This site asks a binder to cover an exposed hydrophobic patch while satisfying the charges around it: phenylalanine, leucine and proline side chains lie between acidic residues and a stretch rich in arginine. It belongs to a DNA-binding response regulator of the OmpR family from Actinomycetes, and the binder is a nanobody (VHH). All structures and effects described here are model predictions, with no experimental testing behind them.

Target sequence: MTQNDAPRTAVVIEDDADIRFLLEATLAQAGFAVHSAGTGVEGVELVRVNQPLVTTLDISLPDIDGFEVARRLRTFSSTYLVMLTGRAEEIDTLLGLDAGADDYVTKPFRPRELRARIEAMLRRPRTLATPASTSPALAASSSSAPEAGQSPPSPVQAPNRVLTHRGLRLDVDARTVELDGSPIRLTRSEFDLLAALLASPNRVVSKNELVRRLWGEDYSTGVEVADADRRTVEVHLANLRRKLGEDASSPRFIETVRGVGYRLTPAR

Starting nanobody: EVQLVESGGGLVQPGRSLTLSCAASGFTIDDLSLGWYRQAPGKQRELVAAILYSKIKYADSVKGRFTISRDNAKNSIYLQMNSLRPEDTALYYCAAKSSASDEPYWGQGTQVTVSS

Structure prediction before any mutation:
């Protein structure tokens, strides 16, 4: 069993040695143990072997293009995938191709800004539920009526963070999703958005709130939610709904509230 | 604006040491990749050493002999060059990258000549 404080792992897939150095240094500064590759094929193998939390991926690689790398990675990994592109207008194309990335960053980028995005994404986005990870003894206020009845005093920190809705079952800790008993593979961003919606029954979750769920509060940026980030969320939700088999005219799980955001359908 | 000023170049004998300094103004160096490059007559400019945060990279030809360092309080980087060889003769440039794919911002250069 590895040590509890082993460093988190990242992979960099980038053929330009200077950009690779910048990415390595940026991720190391964010606390990662970094492995890097100068080709797409080597990069795929590094992700397989190291199972990183974060992967940065340049679109332009000498052997296979970044779209193909992303596609291969998504057959086995849910790493937080940041694709780097040389032109901002390519982001809409990348989103439309559904390359499976969680975030898209234009070059040139500042190391501090990349680090802030990664740190925000790694912040505990799963605090949606207050799992029974609380200290039970100290929380037992002496004022509690000792229940006599049938109150089960309950105990245990069960697997506790399972969210369900109309045949969906999402396990926050295992980061798994099943629909009607069959597993569904989601990207990290799709999973986090679904979890946010499942944790917010009976209310509309705005696009801005969903953006903040993906990137958290921007401790180091202070930036208002950008239009590009809202568009990214919209695409992630469209891809999620497609993977869930949603019928737009009669949604089973998620409905759009025009001009406001998204909500769960009623729990019939 | 960004300004980089190198100093410390000169004529030295083989085997001796020299320290180059590069002072930056117009920005702080904390989140920038900074480095030393050199260009010998008739050759392409090549990386000698680079530093960002705690990460350092050296060219193979200088590993073990050259040390890059930085002093954030003086907003400066340094190149300690030990065991100098005639092959180290070049114009040495300080460079900064403010982002991952921008061309470096270059200083004016300082000449190092190692004569045997």
């Amino acid at each position: 069993m590895t040590q509890n404080d082993a460093p988190r792992t990242a992979v960099v897939i980038e053929d330009d040695a200077d950009i690779r150095f910048l990415l390595e240094a940026t991720l190391a500064q964010a606390g990662f143990a970094v492995h890097s590759a100068g080709t797409g094929v080597e990069g795929v193998e590094l992700v397989r072997v190291n199972q990183p939390l974060v992967t940065t991926l340049d679109i332009s690689l000498p052997d296979i293009d970044g779209f193909e790398v992303a596609r291969r990675l998504r057959t086995f990994s849910s790493t937080y995938l940041v694709m780097l592109t040389g032109r901002a207008e390519e982001i809409d194309t990348l989103l439309g191709l559904d390359a499976g990335a969680d975030d898209y960053v234009t070059k040139p980028f500042r190391p501090r800004e990349l680090r802030a995005r990664i740190e925000a994404m790694l912040r505990r986005p799963r605090t949606l539920a207050t799992p029974a990870s609380t200290s039970p003894a100290l929380a037992a206020s002496s004022s509690s009526a000792p229940e006599a009845g049938q109150s089960p005093p309950s105990p245990v920190q069960a697997p506790n963070r399972v969210l369900t809705h109309r045949g969906l079952r999402l396990d926050v800790d295992a980061r798994t999703v099943e629909l009607d008993g069959s597993p569904i593979r989601l990207t990290r961003s799709e999973f986090d958005l679904l979890a946010a919606l499942l944790a917010s029954p009976n209310r509309v979750v705005s696009k801005n709130e969903l953006v903040r769920r993906l990137w958290g509060e921007d401790y180091s940026t202070g930036v208002e939610v950008a239009d590009a980030d809202r568009r990214t969320v919209e695409v992630h939700l469209a891809n999620l709904r497609r993977k869930l088999g949603e019928d737009a005219s009669s949604p089973r799980f998620i409905e759009t509230v025009r001009g406001v955001g998204y909500r769960l359908t009623p729990a019939r | 604006e960004v300004q980089l000023v190198e100093s410390g170049g000169g004529l030295v004998q083989p085997g001796r040491s020299l320290t180059l300094s590069c002072a930056a103004s117009g920005f702080t160096i904390d989140d920038l990749s900074l480095g030393w490059y050199r260009q010998a007559p008739g050759k392409q400019r090549e990386l000698v050493a680079a530093i960002l945060y705690s990460k350092i990279k050296y060219a193979d030809s200088v590993k073990g002999r050259f040390t890059i360092s930085r002093d954030n309080a003086k907003n400066s980087i340094y190149l300690q060059m030990n065991s100098l060889r005639p092959e180290d003769t070049a114009l040495y440039y300080c460079a900064a990258k403010s982002s991952a794919s921008d061309e470096p911002y270059w200083g004016q250069g300082t000449q190092v000549t190692v004569s045997s």

Numbering is sequential along each chain and follows no antibody scheme. Initially, CDR2 covers the helix carrying target Phe21, CDR1 reaches target Arg112 and Arg115, and CDR3 lies along the loop around target Phe109. Each mutant is built on the current lead and compared with it.

## Mutant 1: Ser33→Gly and Ile51→Val

Binder Ser33 in CDR1 only grazes target Phe21 and Leu22, and binder Ile51 in CDR2 hardly reaches Phe21. Trimming both is predicted to impair binding severely, so the starting design stays.

No reliable pose emerges, and such light contacts do not explain the loss. Glycine may loosen CDR1, or valine may support CDR2 less well.

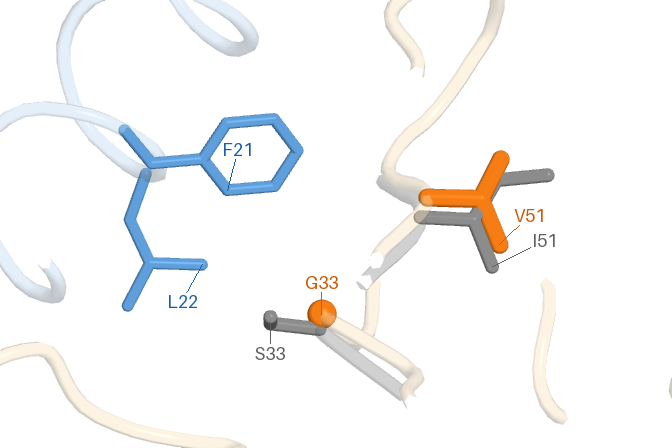
Ser33→Gly and Ile51→Val beside target Phe21 and Leu22, with old side chains in gray, new ones in orange and target residues in blue. In every panel, a dashed line is a polar contact in that particular model; the text counts only contacts that most of the models share.

## Mutant 2: Asp31→Lys and Ile51→Thr

Binder Asp31 in CDR1 forms salt bridges with target Arg112 and Arg115, while binder Ile51 is marginal to the interface. The mutant is far less likely to bind, by the model, and is dropped.

It cannot be placed with confidence. Lysine facing arginines suggests charge repulsion, although threonine could also disturb the nanobody's own packing.

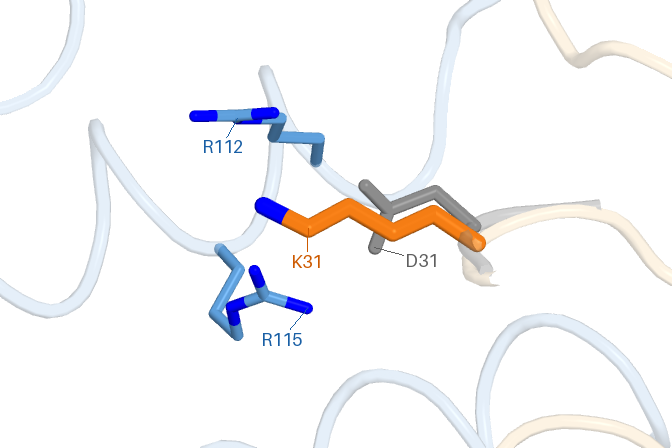
Asp31→Lys laid onto the lead's pose, near target Arg112 and Arg115.

## Mutant 3: Ser98→Trp and Ser99→Arg

In CDR3, Ser98 brushes target Phe109, Arg110 and Pro111, and its neighbor Ser99 rests against target Pro108 and Phe109. Together the replacements are predicted to improve binding, and this becomes the current lead.

Arg99 keeps the serine's contacts and adds target Arg110, while Trp98 still makes only glancing contact. Binder Leu52 gains target Pro111, but binder Lys57 loses a hydrogen bond to the backbone of target Ala17, and binder Asp102 leaves target Pro108. Fuller coverage of the loop may explain the gain, though neither replacement can be credited alone.

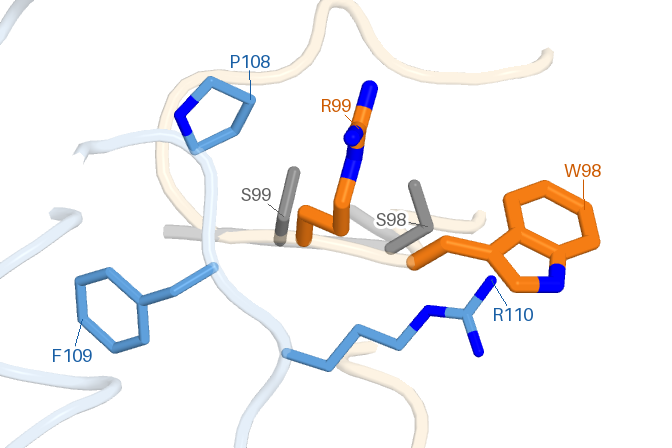
Ser98→Trp and Ser99→Arg with target Pro108, Phe109 and Arg110.

## Mutant 4: Asp31→Tyr and Lys55→Val

Binder Asp31 pairs with the target arginines, and Lys55 in CDR2 lies across target Phe21, Glu24 and Ala25. This combination is predicted to destabilize the complex greatly and is not kept.

The model finds no convincing arrangement. Tyrosine cannot form the aspartate's salt bridges, which is a plausible cause, but valine's shorter reach may contribute.

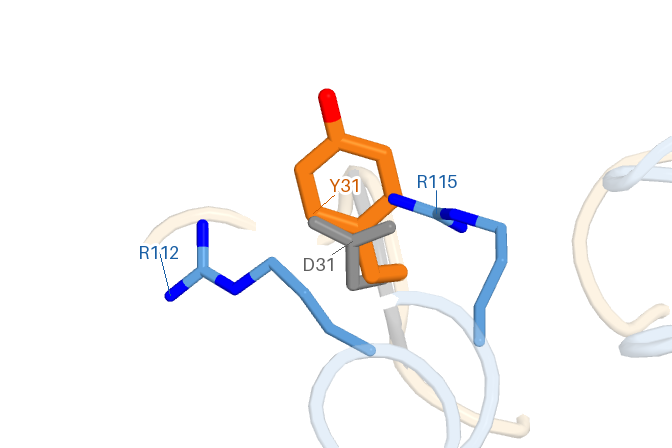
Asp31→Tyr superimposed on the lead's pose, with target Arg112 and Arg115.

## Mutant 5: Arg99→Lys and Ala100→Gly

Binder Arg99 runs along target Pro108 to Arg110. Binder Ala100 touches target Leu22 and Phe109 and shares a backbone hydrogen bond with the latter. Replacing both is predicted to diminish binding sharply, leaving the lead unchanged.

There is no dependable pose to inspect. Since lysine preserves the charge, the loss may come from its different shape or from glycine's flexibility and missing methyl group.

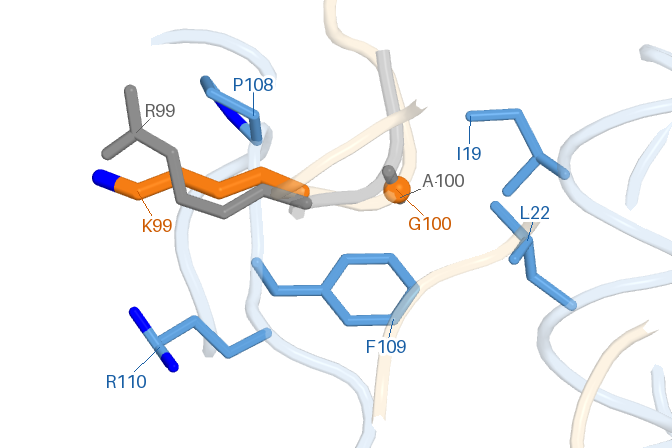
Arg99→Lys and Ala100→Gly among target Ile19, Leu22, Pro108, Phe109 and Arg110.

## Mutant 6: Ala50→Tyr and Tyr53→Arg

In CDR2, Ala50 sits against target Phe21. Binder Tyr53 contacts target Ala25, Thr26, Gln29 and Pro111, and hydrogen bonds to Arg115. By the model, this mutant is much less likely to bind, and it is set aside.

Its placement is uncertain. Tyrosine at position 50 may crowd Phe21, and arginine at 53 would bring positive charge close to Arg115.

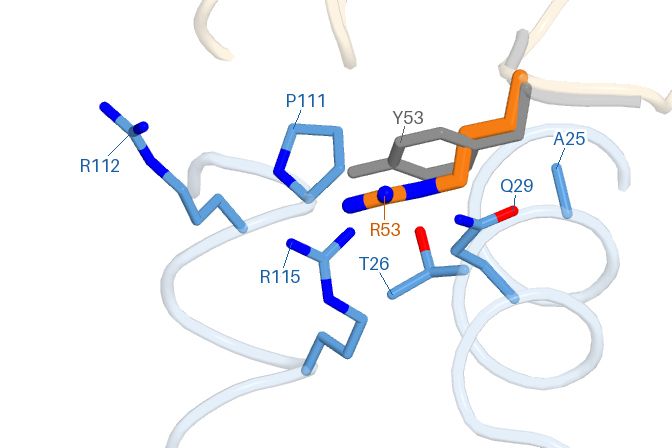
Tyr53→Arg laid onto the lead's pose, with target Ala25, Thr26, Gln29, Pro111, Arg112 and Arg115.

## Mutant 7: Ile56→Pro

Binder Ile56 in CDR2 only skims target Phe21. This single replacement is predicted to impair binding drastically, so isoleucine stays.

No trustworthy pose results, and the cause is probably indirect. Proline restricts the backbone and removes an amide hydrogen, which could displace binder Lys55 and Lys57, both of which contact the target.

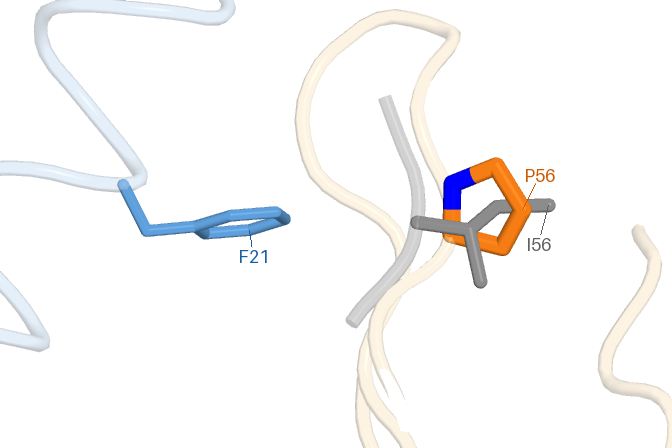
Ile56→Pro overlaid on the lead's pose, beside target Phe21.

## Mutant 8: Ser33→Ile and Arg99→Ser

Binder Ser33 lightly touches target Phe21, while binder Arg99 covers target Pro108, Phe109 and Arg110. The pair is predicted to boost binding and is carried forward, along with Trp98.

Ile33 now packs against target Leu22, and Ser99 makes only faint contacts. Binder Ala100 gives up target Phe109, including the hydrogen bond, and gains Asp18 and Ile19. Hydrophobic packing on the helix plausibly outweighs the lost loop contacts, although the two replacements are not tested separately.

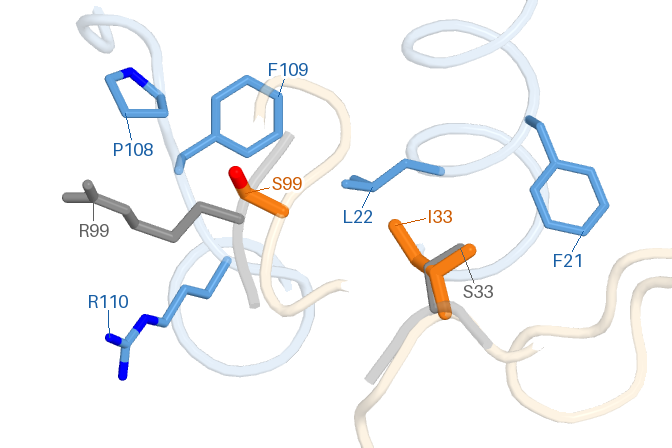
Ser33→Ile and Arg99→Ser with target Phe21, Leu22, Pro108, Phe109 and Arg110.

## Mutant 9: Asp31→Ser and Tyr53→Thr

Binder Asp31 and Tyr53 both engage target Arg115, and the tyrosine also spans from target Ala25 to Pro111. The smaller side chains are predicted to destabilize the complex severely, and neither is retained.

The model settles on no clear pose. Serine lacks the charge and threonine the broad ring, so either could weaken this edge of the interface.

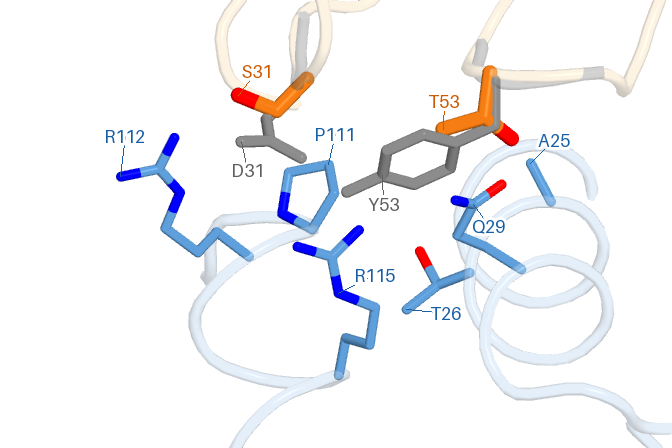
Asp31→Ser and Tyr53→Thr laid onto the lead's pose, with target Ala25, Thr26, Gln29, Pro111, Arg112 and Arg115.

## Mutant 10: Asp31→Ile and Lys55→Arg

In the current lead, Asp31 still pairs with the target arginines, and Lys55 has a salt bridge to target Glu24 on top of its packing. These replacements are predicted to diminish binding greatly and are discarded.

Again the pose is unresolved. Arginine could in principle still pair with Glu24, so suspicion falls on the lost aspartate, though that change is never tested alone.

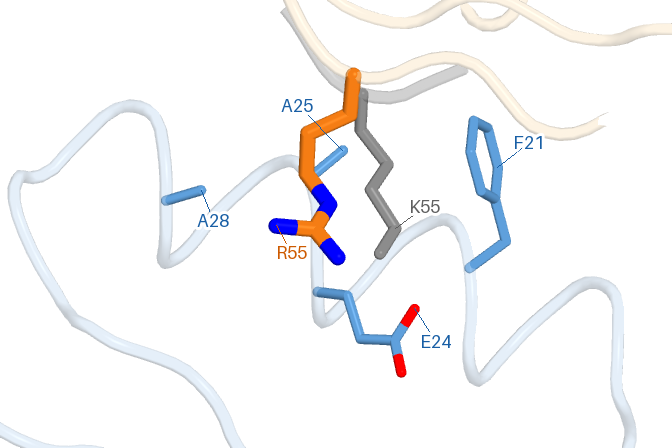
Lys55→Arg near target Phe21, Glu24, Ala25 and Ala28.

## Mutant 11: Lys55→Val and Lys97→Glu

Binder Lys55 bridges to target Glu24, whereas Lys97 in CDR3, initially paired with target Asp18, now scarcely reaches it. The model makes this mutant far less likely to bind, so both lysines remain.

Val55 keeps target Phe21 and Ala25 but loses Glu24, and Glu97 has no consistent contact. Binder Ala100 leaves target Asp18 and Ile19, while binder Ile33, Ser99 and Ser101 pick up target Pro111, Arg110 and Pro108, respectively. The likely problem is a poorer charge match with the helix's acidic residues.

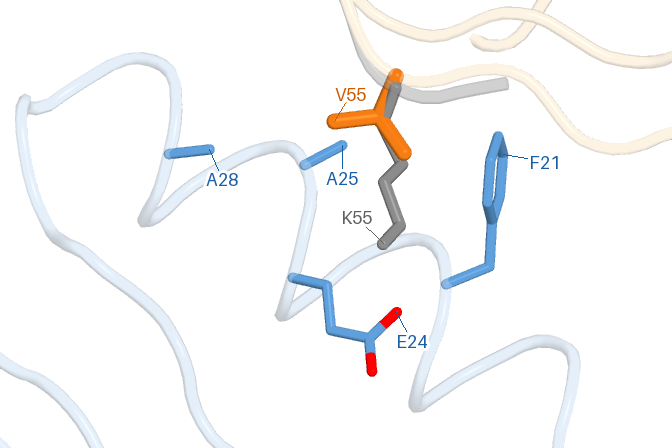
Lys55→Val near target Phe21, Glu24, Ala25 and Ala28.

## Mutant 12: Ala100→Met

Binder Ala100 nestles against target Asp18, Ile19 and Leu22. Methionine here is predicted to impair binding, and alanine is kept.

The pose shifts: Met100 retains Asp18 and Leu22 but loses Ile19, and binder Ile33 gains target Pro111. The longer side chain probably does not fit without moving the nanobody.

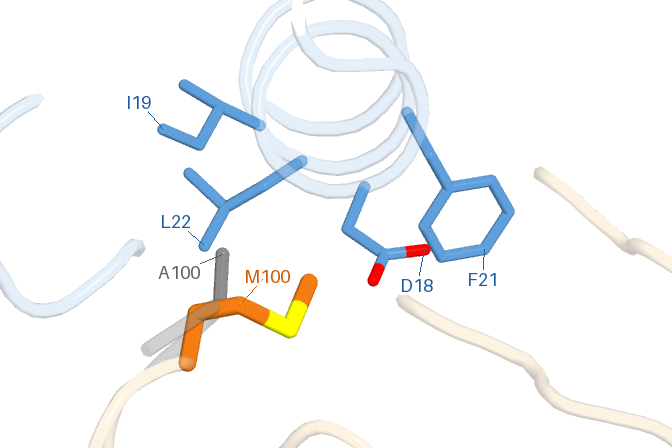
Ala100→Met with target Asp18, Ile19, Phe21 and Leu22.

## Mutant 13: Ser101→Glu

Binder Ser101 in CDR3 has only a passing contact with target Pro108. Glutamate is predicted to stabilize the complex and joins the current lead.

The pose shifts here too, with Glu101 lying against target Ile19 and Pro108. Its length seems to let it span helix and loop. Nearby target Lys107 might favor the negative charge, but no salt bridge is modelled.

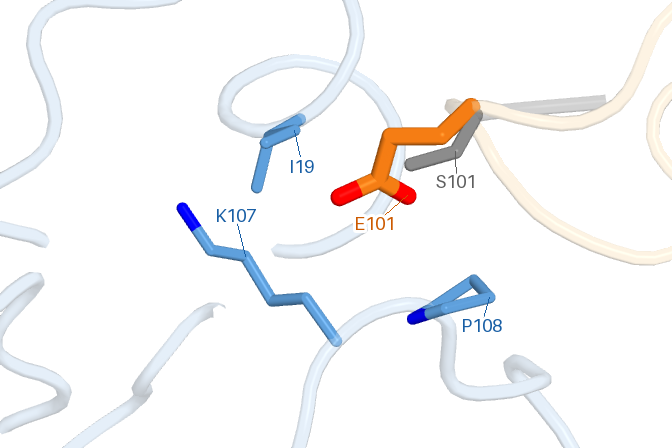
Ser101→Glu with target Ile19, Lys107 and Pro108.

## Mutant 14: Ala50→Ile and Glu101→Met

Binder Ala50 contacts target Phe21, and binder Glu101 contacts target Ile19 and Pro108. The more hydrophobic pair is predicted to diminish binding and is not adopted.

Ile50 still meets Phe21, while Met101 keeps Pro108 and trades Ile19 for target Lys107. The cost could lie in that trade, the lost charge or extra bulk at position 50.

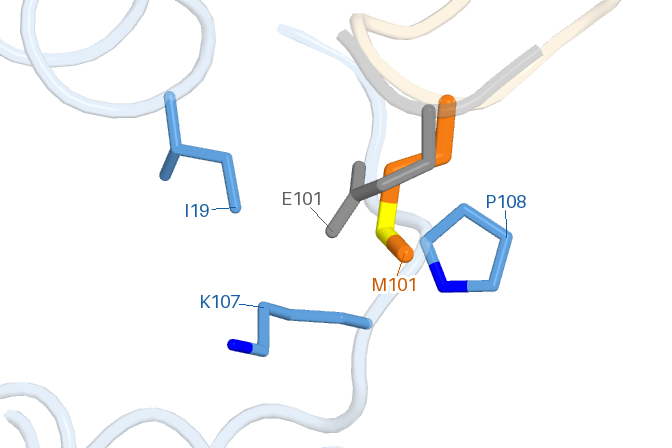
Glu101→Met with target Ile19, Lys107 and Pro108.

## What the predictions favor

The best design is mutant 13, which differs from the start by Ser33→Ile, Ser98→Trp and Ser101→Glu. By the model, it is far more likely to bind than the starting nanobody, and its interface is predicted with confidence.

Final nanobody: EVQLVESGGGLVQPGRSLTLSCAASGFTIDDLILGWYRQAPGKQRELVAAILYSKIKYADSVKGRFTISRDNAKNSIYLQMNSLRPEDTALYYCAAKWSAEDEPYWGQGTQVTVSS

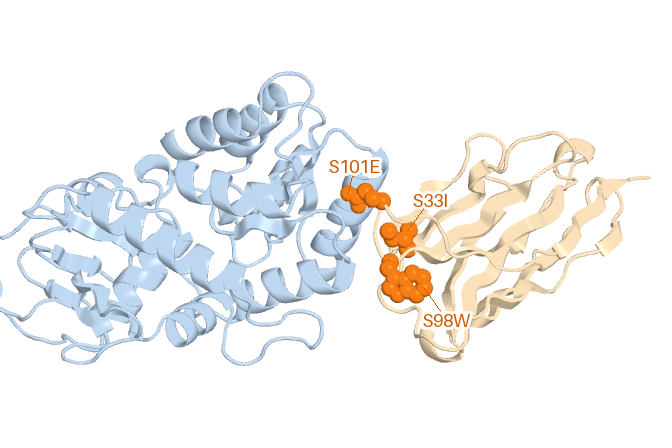
The whole final complex, with the target in pale blue, the binder in pale orange and side chains that differ from the start as orange spheres.

The predictions favor a hydrophobic center, with binder Ile33, Ala50 and Leu52 covering target Phe21 and Leu22, and the ring of binder Tyr53 reaching from the helix to target Pro111. Around it they favor complementary charges: binder Asp31 for target Arg112 and Arg115, and binder Lys55 and Lys57 for target Glu24 and Asp18, respectively. In CDR3, the preferred combination has tryptophan at 98, which ends up against target Arg110, a small alanine at 100, and glutamate at 101 touching both helix and loop.

The clearest things to avoid are proline at binder position 56 and a long side chain such as methionine at 100. Paired replacements also argue, less directly, against losing the acid at 31 or the ring at 53, enlarging position 50, putting glycine at 33 or 100, and removing positive charge from 55 and 97 together.